Student: What is the target, and where does the binder sit?

Tutor: It is an archaeal ankyrin repeat domain-containing protein, possibly just one domain of it. The binder, a nanobody, sits on a patch of helices and loops. All structures and outcomes here come from a prediction model and its scoring of the interface, with no experiment to confirm them.

Student: The target sequence is: MGKARLSEESLRKNILTFSSTGERERFESSMHDYLLSVGNAADLSMPLSTHDPRTPLLCAIAANSETFTKRLLELGVKPTKTELANAALNPRIRKILEARGFAFPR

The starting nanobody is: QVQLQESGGGLEQAGDSLRLSCAASGLTVNDYVMGWFRQAPGKEREFVAYISAGDDITYYTNSVKGRFTISRDNAKNTVYLQMNSLKPEDTAVYYCARVLWVDDDRGRFGYDYWGQGTQVTVSS

Predicted starting complex, target first:
Amino acid sequence: MGKARLSEESLRKNILTFSSTGERERFESSMHDYLLSVGNAADLSMPLSTHDPRTPLLCAIAANSETFTKRLLELGVKPTKTELANAALNPRIRKILEARGFAFPR
Amino acid sequence: QVQLQESGGGLEQAGDSLRLSCAASGLTVNDYVMGWFRQAPGKEREFVAYISAGDDITYYTNSVKGRFTISRDNAKNTVYLQMNSLKPEDTAVYYCARVLWVDDDRGRFGYDYWGQGTQVTVSS
């Protein structure tokens, strides 16, 4: 608690960066802190940047993070058509969404 | 250290066929969504095809559907692009990539590439 916390803006940048670089531990640390900061499905359903379509859920799918894919769904995030399409391309993530009854556009 | 090495490009006549290869090291091609992108002179790099991780579910840009086939050989850790019925508009440098995410509705893709690409030139 006593040390400086990263801003939401910094956490958004980290999530976008580390979902792309494959730095799983850094991705998960940033996502963990972001979910504690934001905490509601409406805000967690929004793109992390104005010029990048990636939402927290799409980043979790791209990072092949079963943990945060499940966590976002539990928090009430509804997958978009784009997120379902990306989940369909990754078998382990696909199974998570199939178990919850989602259909895939592809 | 990841390396993707494209090969198989050349000078072809319209209607010819050509197969491009992408030999990978430092990553297992079956574990990732893999794809081909191309860049014609003076144009932005554009999506051509991708193949799902673990499964052989494929997707193509409209201009190549029915003519191009993406595949992979896991034993050789290699991704292929079979290009049939070549047209002059297929002239480009072709890049192999690991695809991170797709947004088909907006035509946007997140991907990494590491090779120099392979030149395909199709004369009329």

How do they meet?

Tutor: Numbering runs sequentially along each chain, not by an antibody scheme. The binder's V33, Y50 and S52 gather around target L89. In its CDR3 loop, L100 rests on target S20, W101 lies against target P53 and R54, and the V102 backbone hydrogen-bonds to target N86.

Student: What does the first step, Y50M with R108I, do?

Tutor: It gives a poorer predicted binder. Originally, Y50 hydrogen-bonds to target R106, and binder R108 to the backbone of target H51. Neither new side chain can make such bonds, but the variant cannot be placed reliably, and neither replacement can be blamed alone.

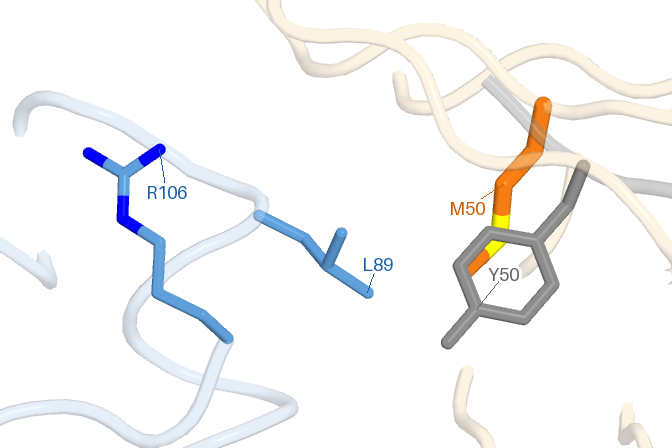
Y50M near target L89 and R106, with the old side chain gray, the new one orange and target residues blue. In every panel, a dashed line is a polar contact in that particular model; the text counts only contacts that most of the models share.

Student: What about D56S, in CDR2?

Tutor: It is superior by the score and becomes the running best. Neither residue keeps a steady hold on the target. Binder R98 gains a hydrogen bond to the backbone of target S19, so the benefit may be indirect.

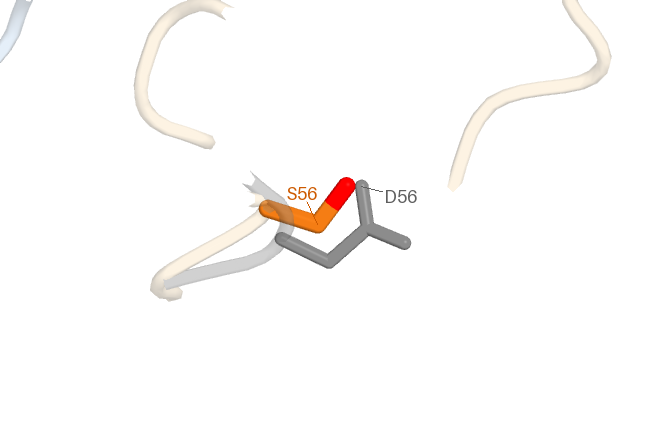
D56S, with the old binder laid onto the new pose and no target residue close enough to draw.

Student: And D31I, in CDR1?

Tutor: This is a better predicted binder, and it carries forward. Aspartate's salt bridge to target R24 and backbone hydrogen bond to target N64 give way to glancing contact with N64 and N90. These contacts do not explain the gain.

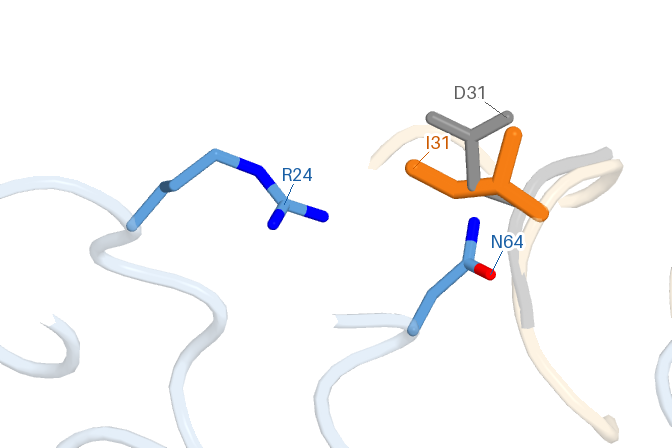
D31I beside target R24 and N64.

Student: What happens with I31D and D112A together?

Tutor: The pair is superior by the score, and both are kept. Before and after, position 31 only grazes target N64 and N90, and position 112, in CDR3, grazes target S20. Binder Y32 gains a hydrogen bond to the backbone of target G22. With D31 restored, only D112A separates this from the lower-ranked second-step design, suggesting that shedding charge or bulk there helps.

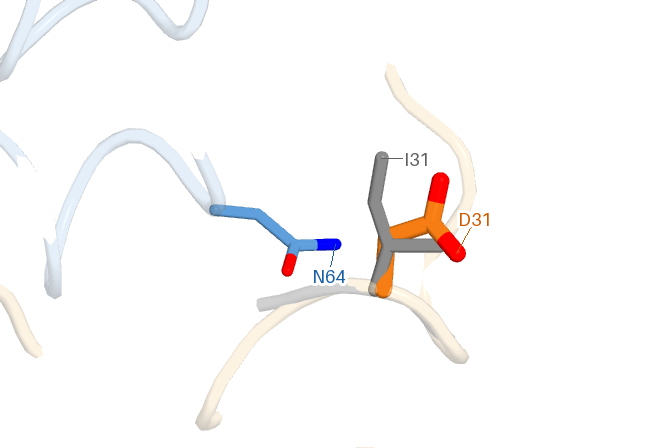
I31D beside target N64.

Student: How does L100Q fare?

Tutor: It is a far poorer predicted binder. Glutamine still rests on target S20 and adds a hydrogen bond to its backbone. However, binder Y32 and R98 lose their bonds to target G22 and S19, and binder D55 leaves target P91. A polar group here may unsettle the wider interface.

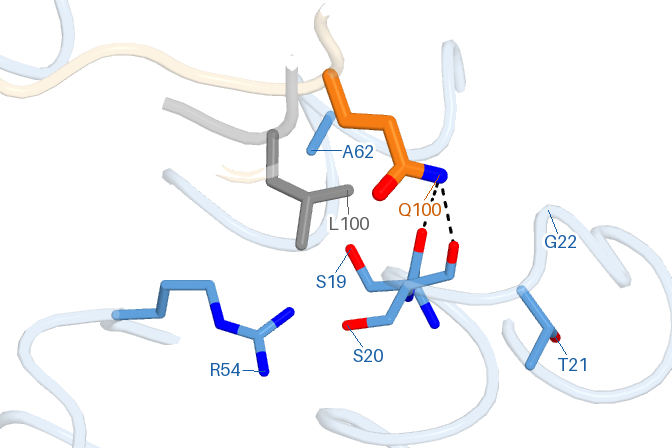
L100Q among target S19, S20, T21, G22, R54 and A62.

Student: And L100K?

Tutor: By the score it is far inferior. Leucine's contact with target S20 gives way to no dependable arrangement at all. As with glutamine, a long polar side chain seems unsuitable, and lysine's charge may also be repelled by target R54.

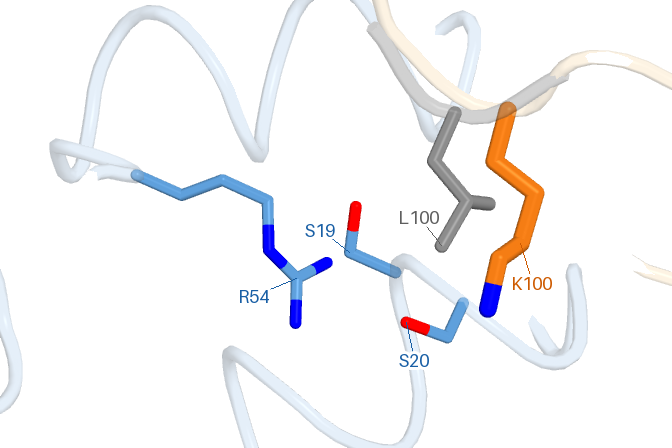
L100K near target S19, S20 and R54.

Student: What does D55W do in CDR2?

Tutor: It makes a poorer predicted binder. Tryptophan keeps the contact with target P91 but gives up aspartate's salt bridge to target R94. That loss probably outweighs a new contact between binder Y113 and target S20.

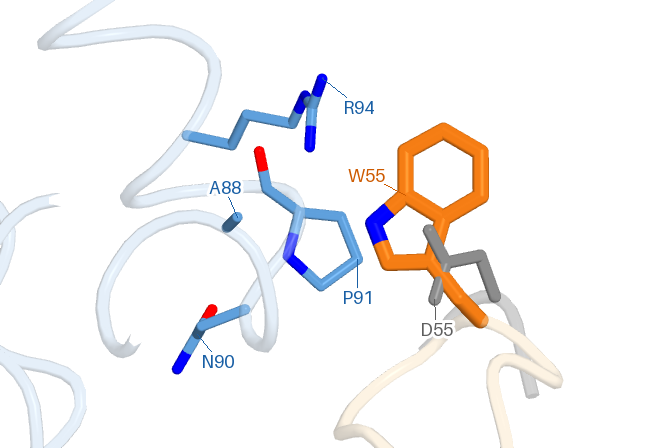
D55W near target A88, N90, P91 and R94.

Student: How about D31N with V102L?

Tutor: Together they are far inferior by the score. Position 31 still brushes target N64 and N90, while leucine keeps the backbone bond to target N86 and adds contact with L89. The contacts offer no clear cause, and the two effects cannot be separated.

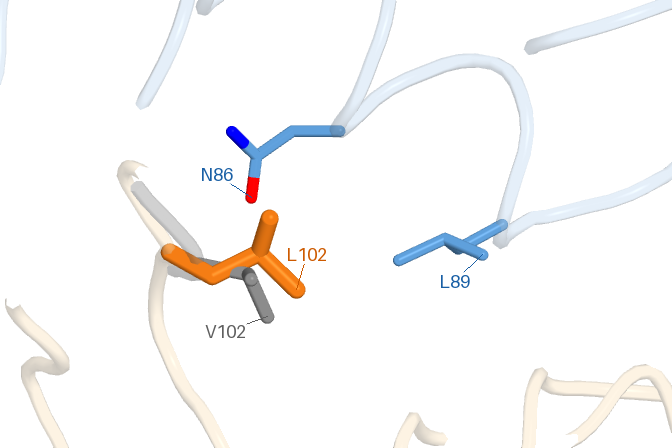
V102L beside target N86 and L89.

Student: And V102N alone?

Tutor: The result is a much poorer predicted binder. Asparagine retains the backbone bond to target N86 and adds another hydrogen bond to it. Perhaps stripping water from the amide costs more than that bond returns.

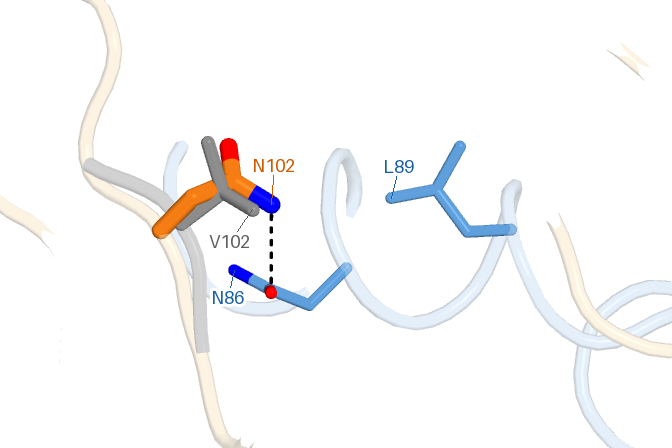
V102N beside target N86 and L89.

Student: What comes of Y50F, in CDR2?

Tutor: It is inferior by the score. Both rings lie against target L89, but binder R98 loses a hydrogen bond to the backbone of target S20. Tyrosine's hydroxyl seems to matter, though its bond to target R106 is absent from the running best at this stage, leaving the reason uncertain.

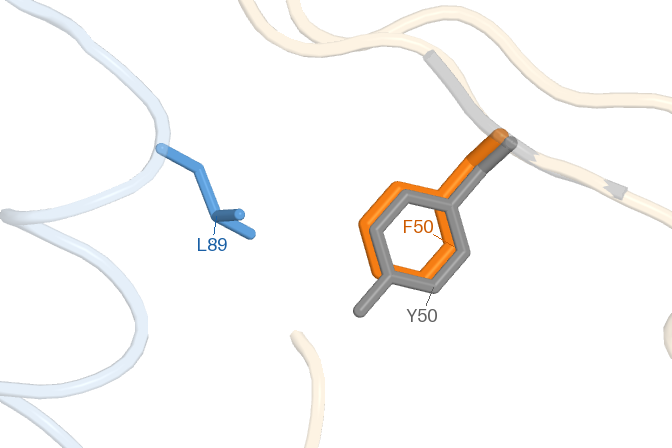
Y50F beside target L89.

Student: What about W101V?

Tutor: That is a far poorer predicted binder. Tryptophan spans target P53, R54 and L58, whereas valine reaches only L58. The broad, flat ring probably covers a surface that a short side chain cannot.

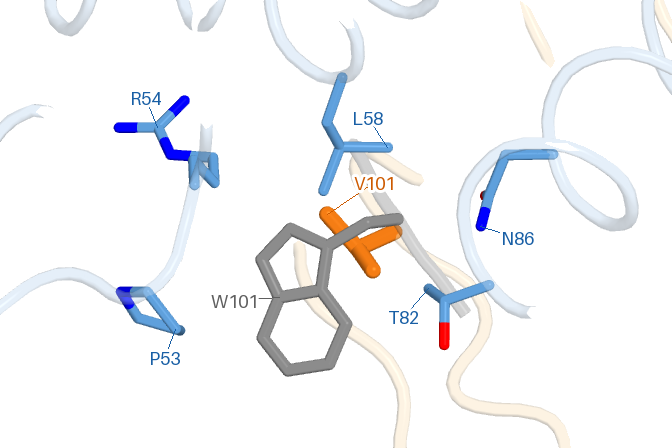
W101V among target P53, R54, L58, T82 and N86.

Student: How does V102Y compare?

Tutor: By the score it is inferior. Tyrosine keeps the backbone bond to target N86, presses against A85, N86 and L89, and hydrogen-bonds to the A85 backbone. Meanwhile binder Y59 loses contact with target L89, so the new ring may displace an existing interaction.

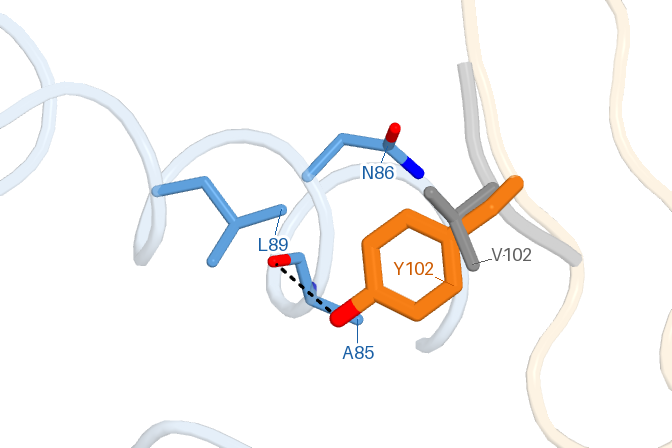
V102Y near target A85, N86 and L89.

Student: And L100V?

Tutor: It yields a better predicted binder, the new running best. Valine still sits on target S20, and binder Y113 gains a hydrogen bond to the backbone of target T21. Taken with glutamine and lysine, this suggests that a compact nonpolar side chain lets its neighbours settle against the target.

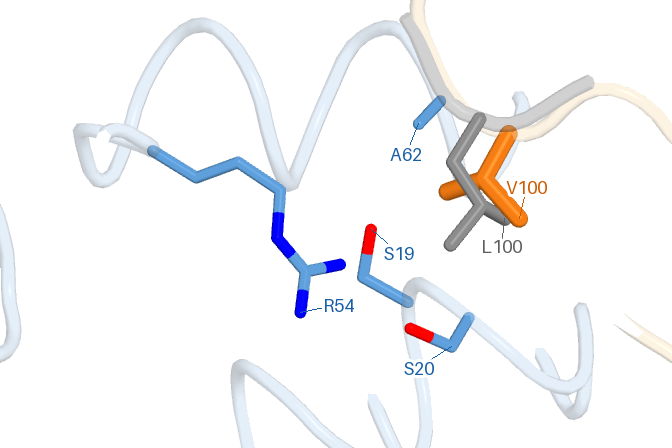
L100V among target S19, S20, R54 and A62.

Student: What if Y50M and V102L are combined?

Tutor: The combination is far inferior by the score. Methionine stays on target L89 but lacks the hydrogen bond to target R106 that Y50 now makes. Leucine keeps the backbone bond to target N86. Binder D31 also loses its bond to target N64, and binder A53 its contact with target N90. Either replacement could be responsible.

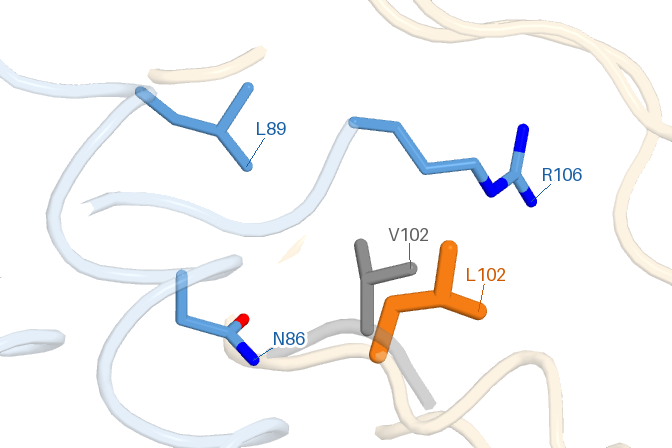
V102L with target N86, L89 and R106.

Student: What does V102A do?

Tutor: It is about level by the score, so valine stays. The backbone bond to target N86 survives, although binder Y59 slips off target L89. Since that loss is tolerated here, it probably cannot explain V102Y alone. This position seems to work through its backbone, with a small nonpolar side chain fitting best.

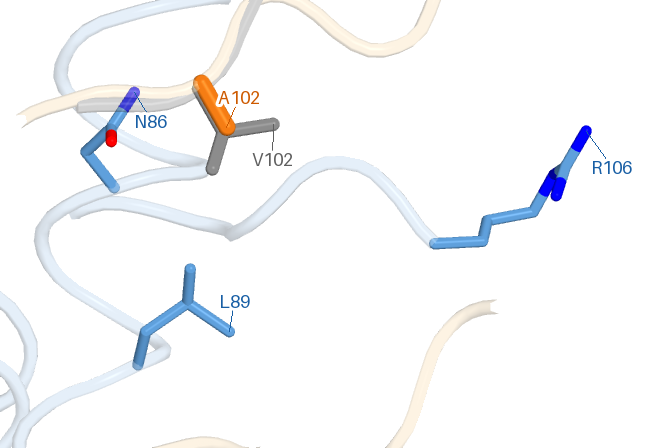
V102A with target N86, L89 and R106.

Student: And A112P?

Tutor: Proline makes a much poorer predicted binder. It leans on target S20, which alanine only skims, and binder Y32 gains contact with target G22. The contacts do not account for the drop, but proline's rigid backbone may strain CDR3.

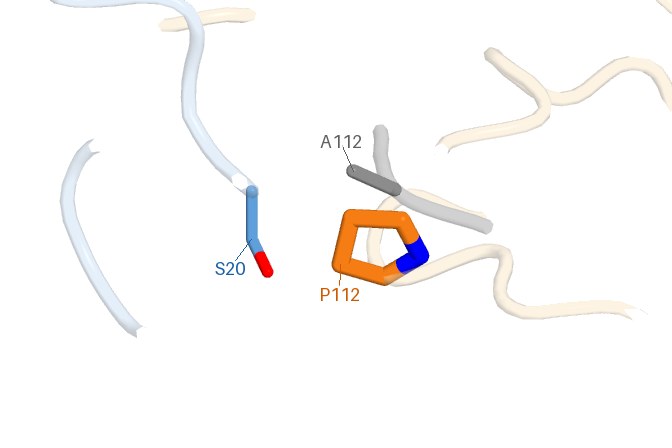
A112P beside target S20.

Student: How does D103W fare, in the same loop?

Tutor: It is far inferior by the score. Aspartate just reaches target T82, while tryptophan lies against both P53 and T82. Yet binder D105 loses its salt bridge to target K81, and binder D55 leaves target P91. The added bulk may shift the nanobody.

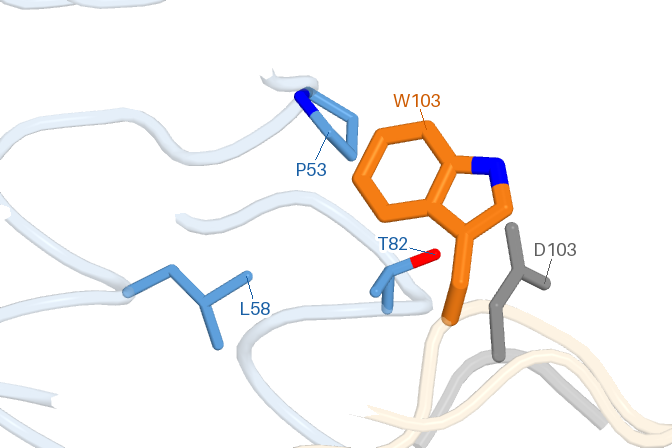
D103W near target P53, L58 and T82.

Student: What about Y113N, also in CDR3?

Tutor: It is a far poorer predicted binder. Tyrosine rests on target T21 and hydrogen-bonds to its backbone, whereas asparagine makes no lasting contact. Binder R98 loses its bonds to the backbone of target S19 and A62, and binder D55 leaves target P91. The ring plausibly braces this part of the interface.

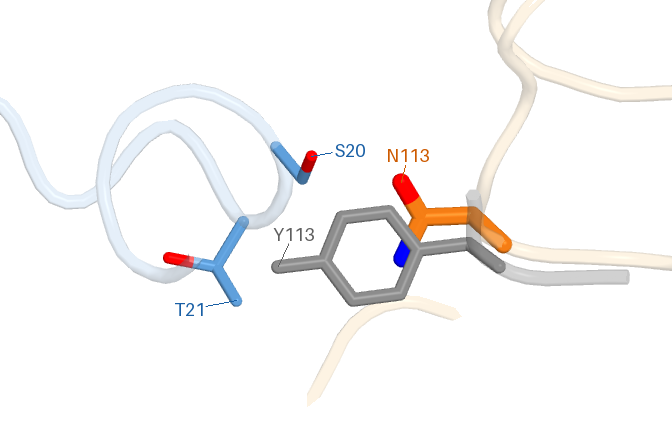
Y113N near target S20 and T21.

Student: Which design is best overall?

Tutor: The one carrying D56S, L100V and D112A. It is a far better predicted binder than the start, with a confidently modelled interface.

Its sequence is: QVQLQESGGGLEQAGDSLRLSCAASGLTVNDYVMGWFRQAPGKEREFVAYISAGDSITYYTNSVKGRFTISRDNAKNTVYLQMNSLKPEDTAVYYCARVVWVDDDRGRFGYAYWGQGTQVTVSS

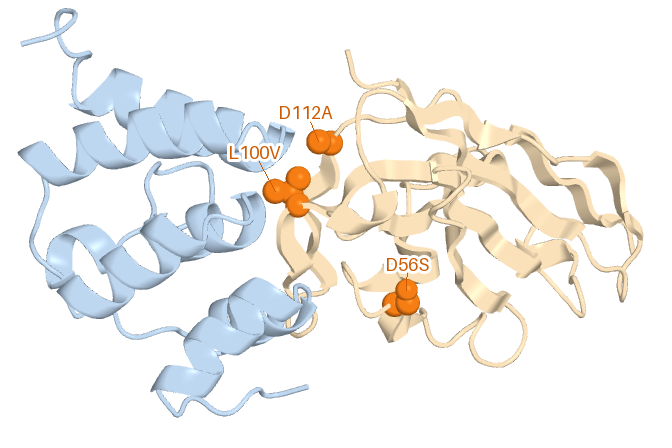
The final complex, with the target pale blue, the binder pale orange and the side chains that differ from the start as orange spheres.

Student: What does this target want from a binder?

Tutor: The predictions favor surrounding target L89 with binder V33, Y50, S52 and Y59, and covering target P53, R54 and L58 with the large ring of W101. Along target S19 to G22, they favor backbone hydrogen bonds from binder R98, Y113 and Y32, with compact, nonpolar valine at 100 and alanine at 112. Binder D31, A53 and V102 bond through their own backbones, with valine or alanine preferred at 102. The acidic D104 and D105 pair with target R106 and K81, and aspartate is preferred to tryptophan at binder position 55.

They disfavor long polar side chains at binder position 100, polar or bulky ones at 102, tryptophan at 103, proline at 112, removing the Y50 hydroxyl, and shrinking W101 or Y113. Extra contacts at a replaced residue often accompany a poorer prediction, so judge each replacement by the whole interface.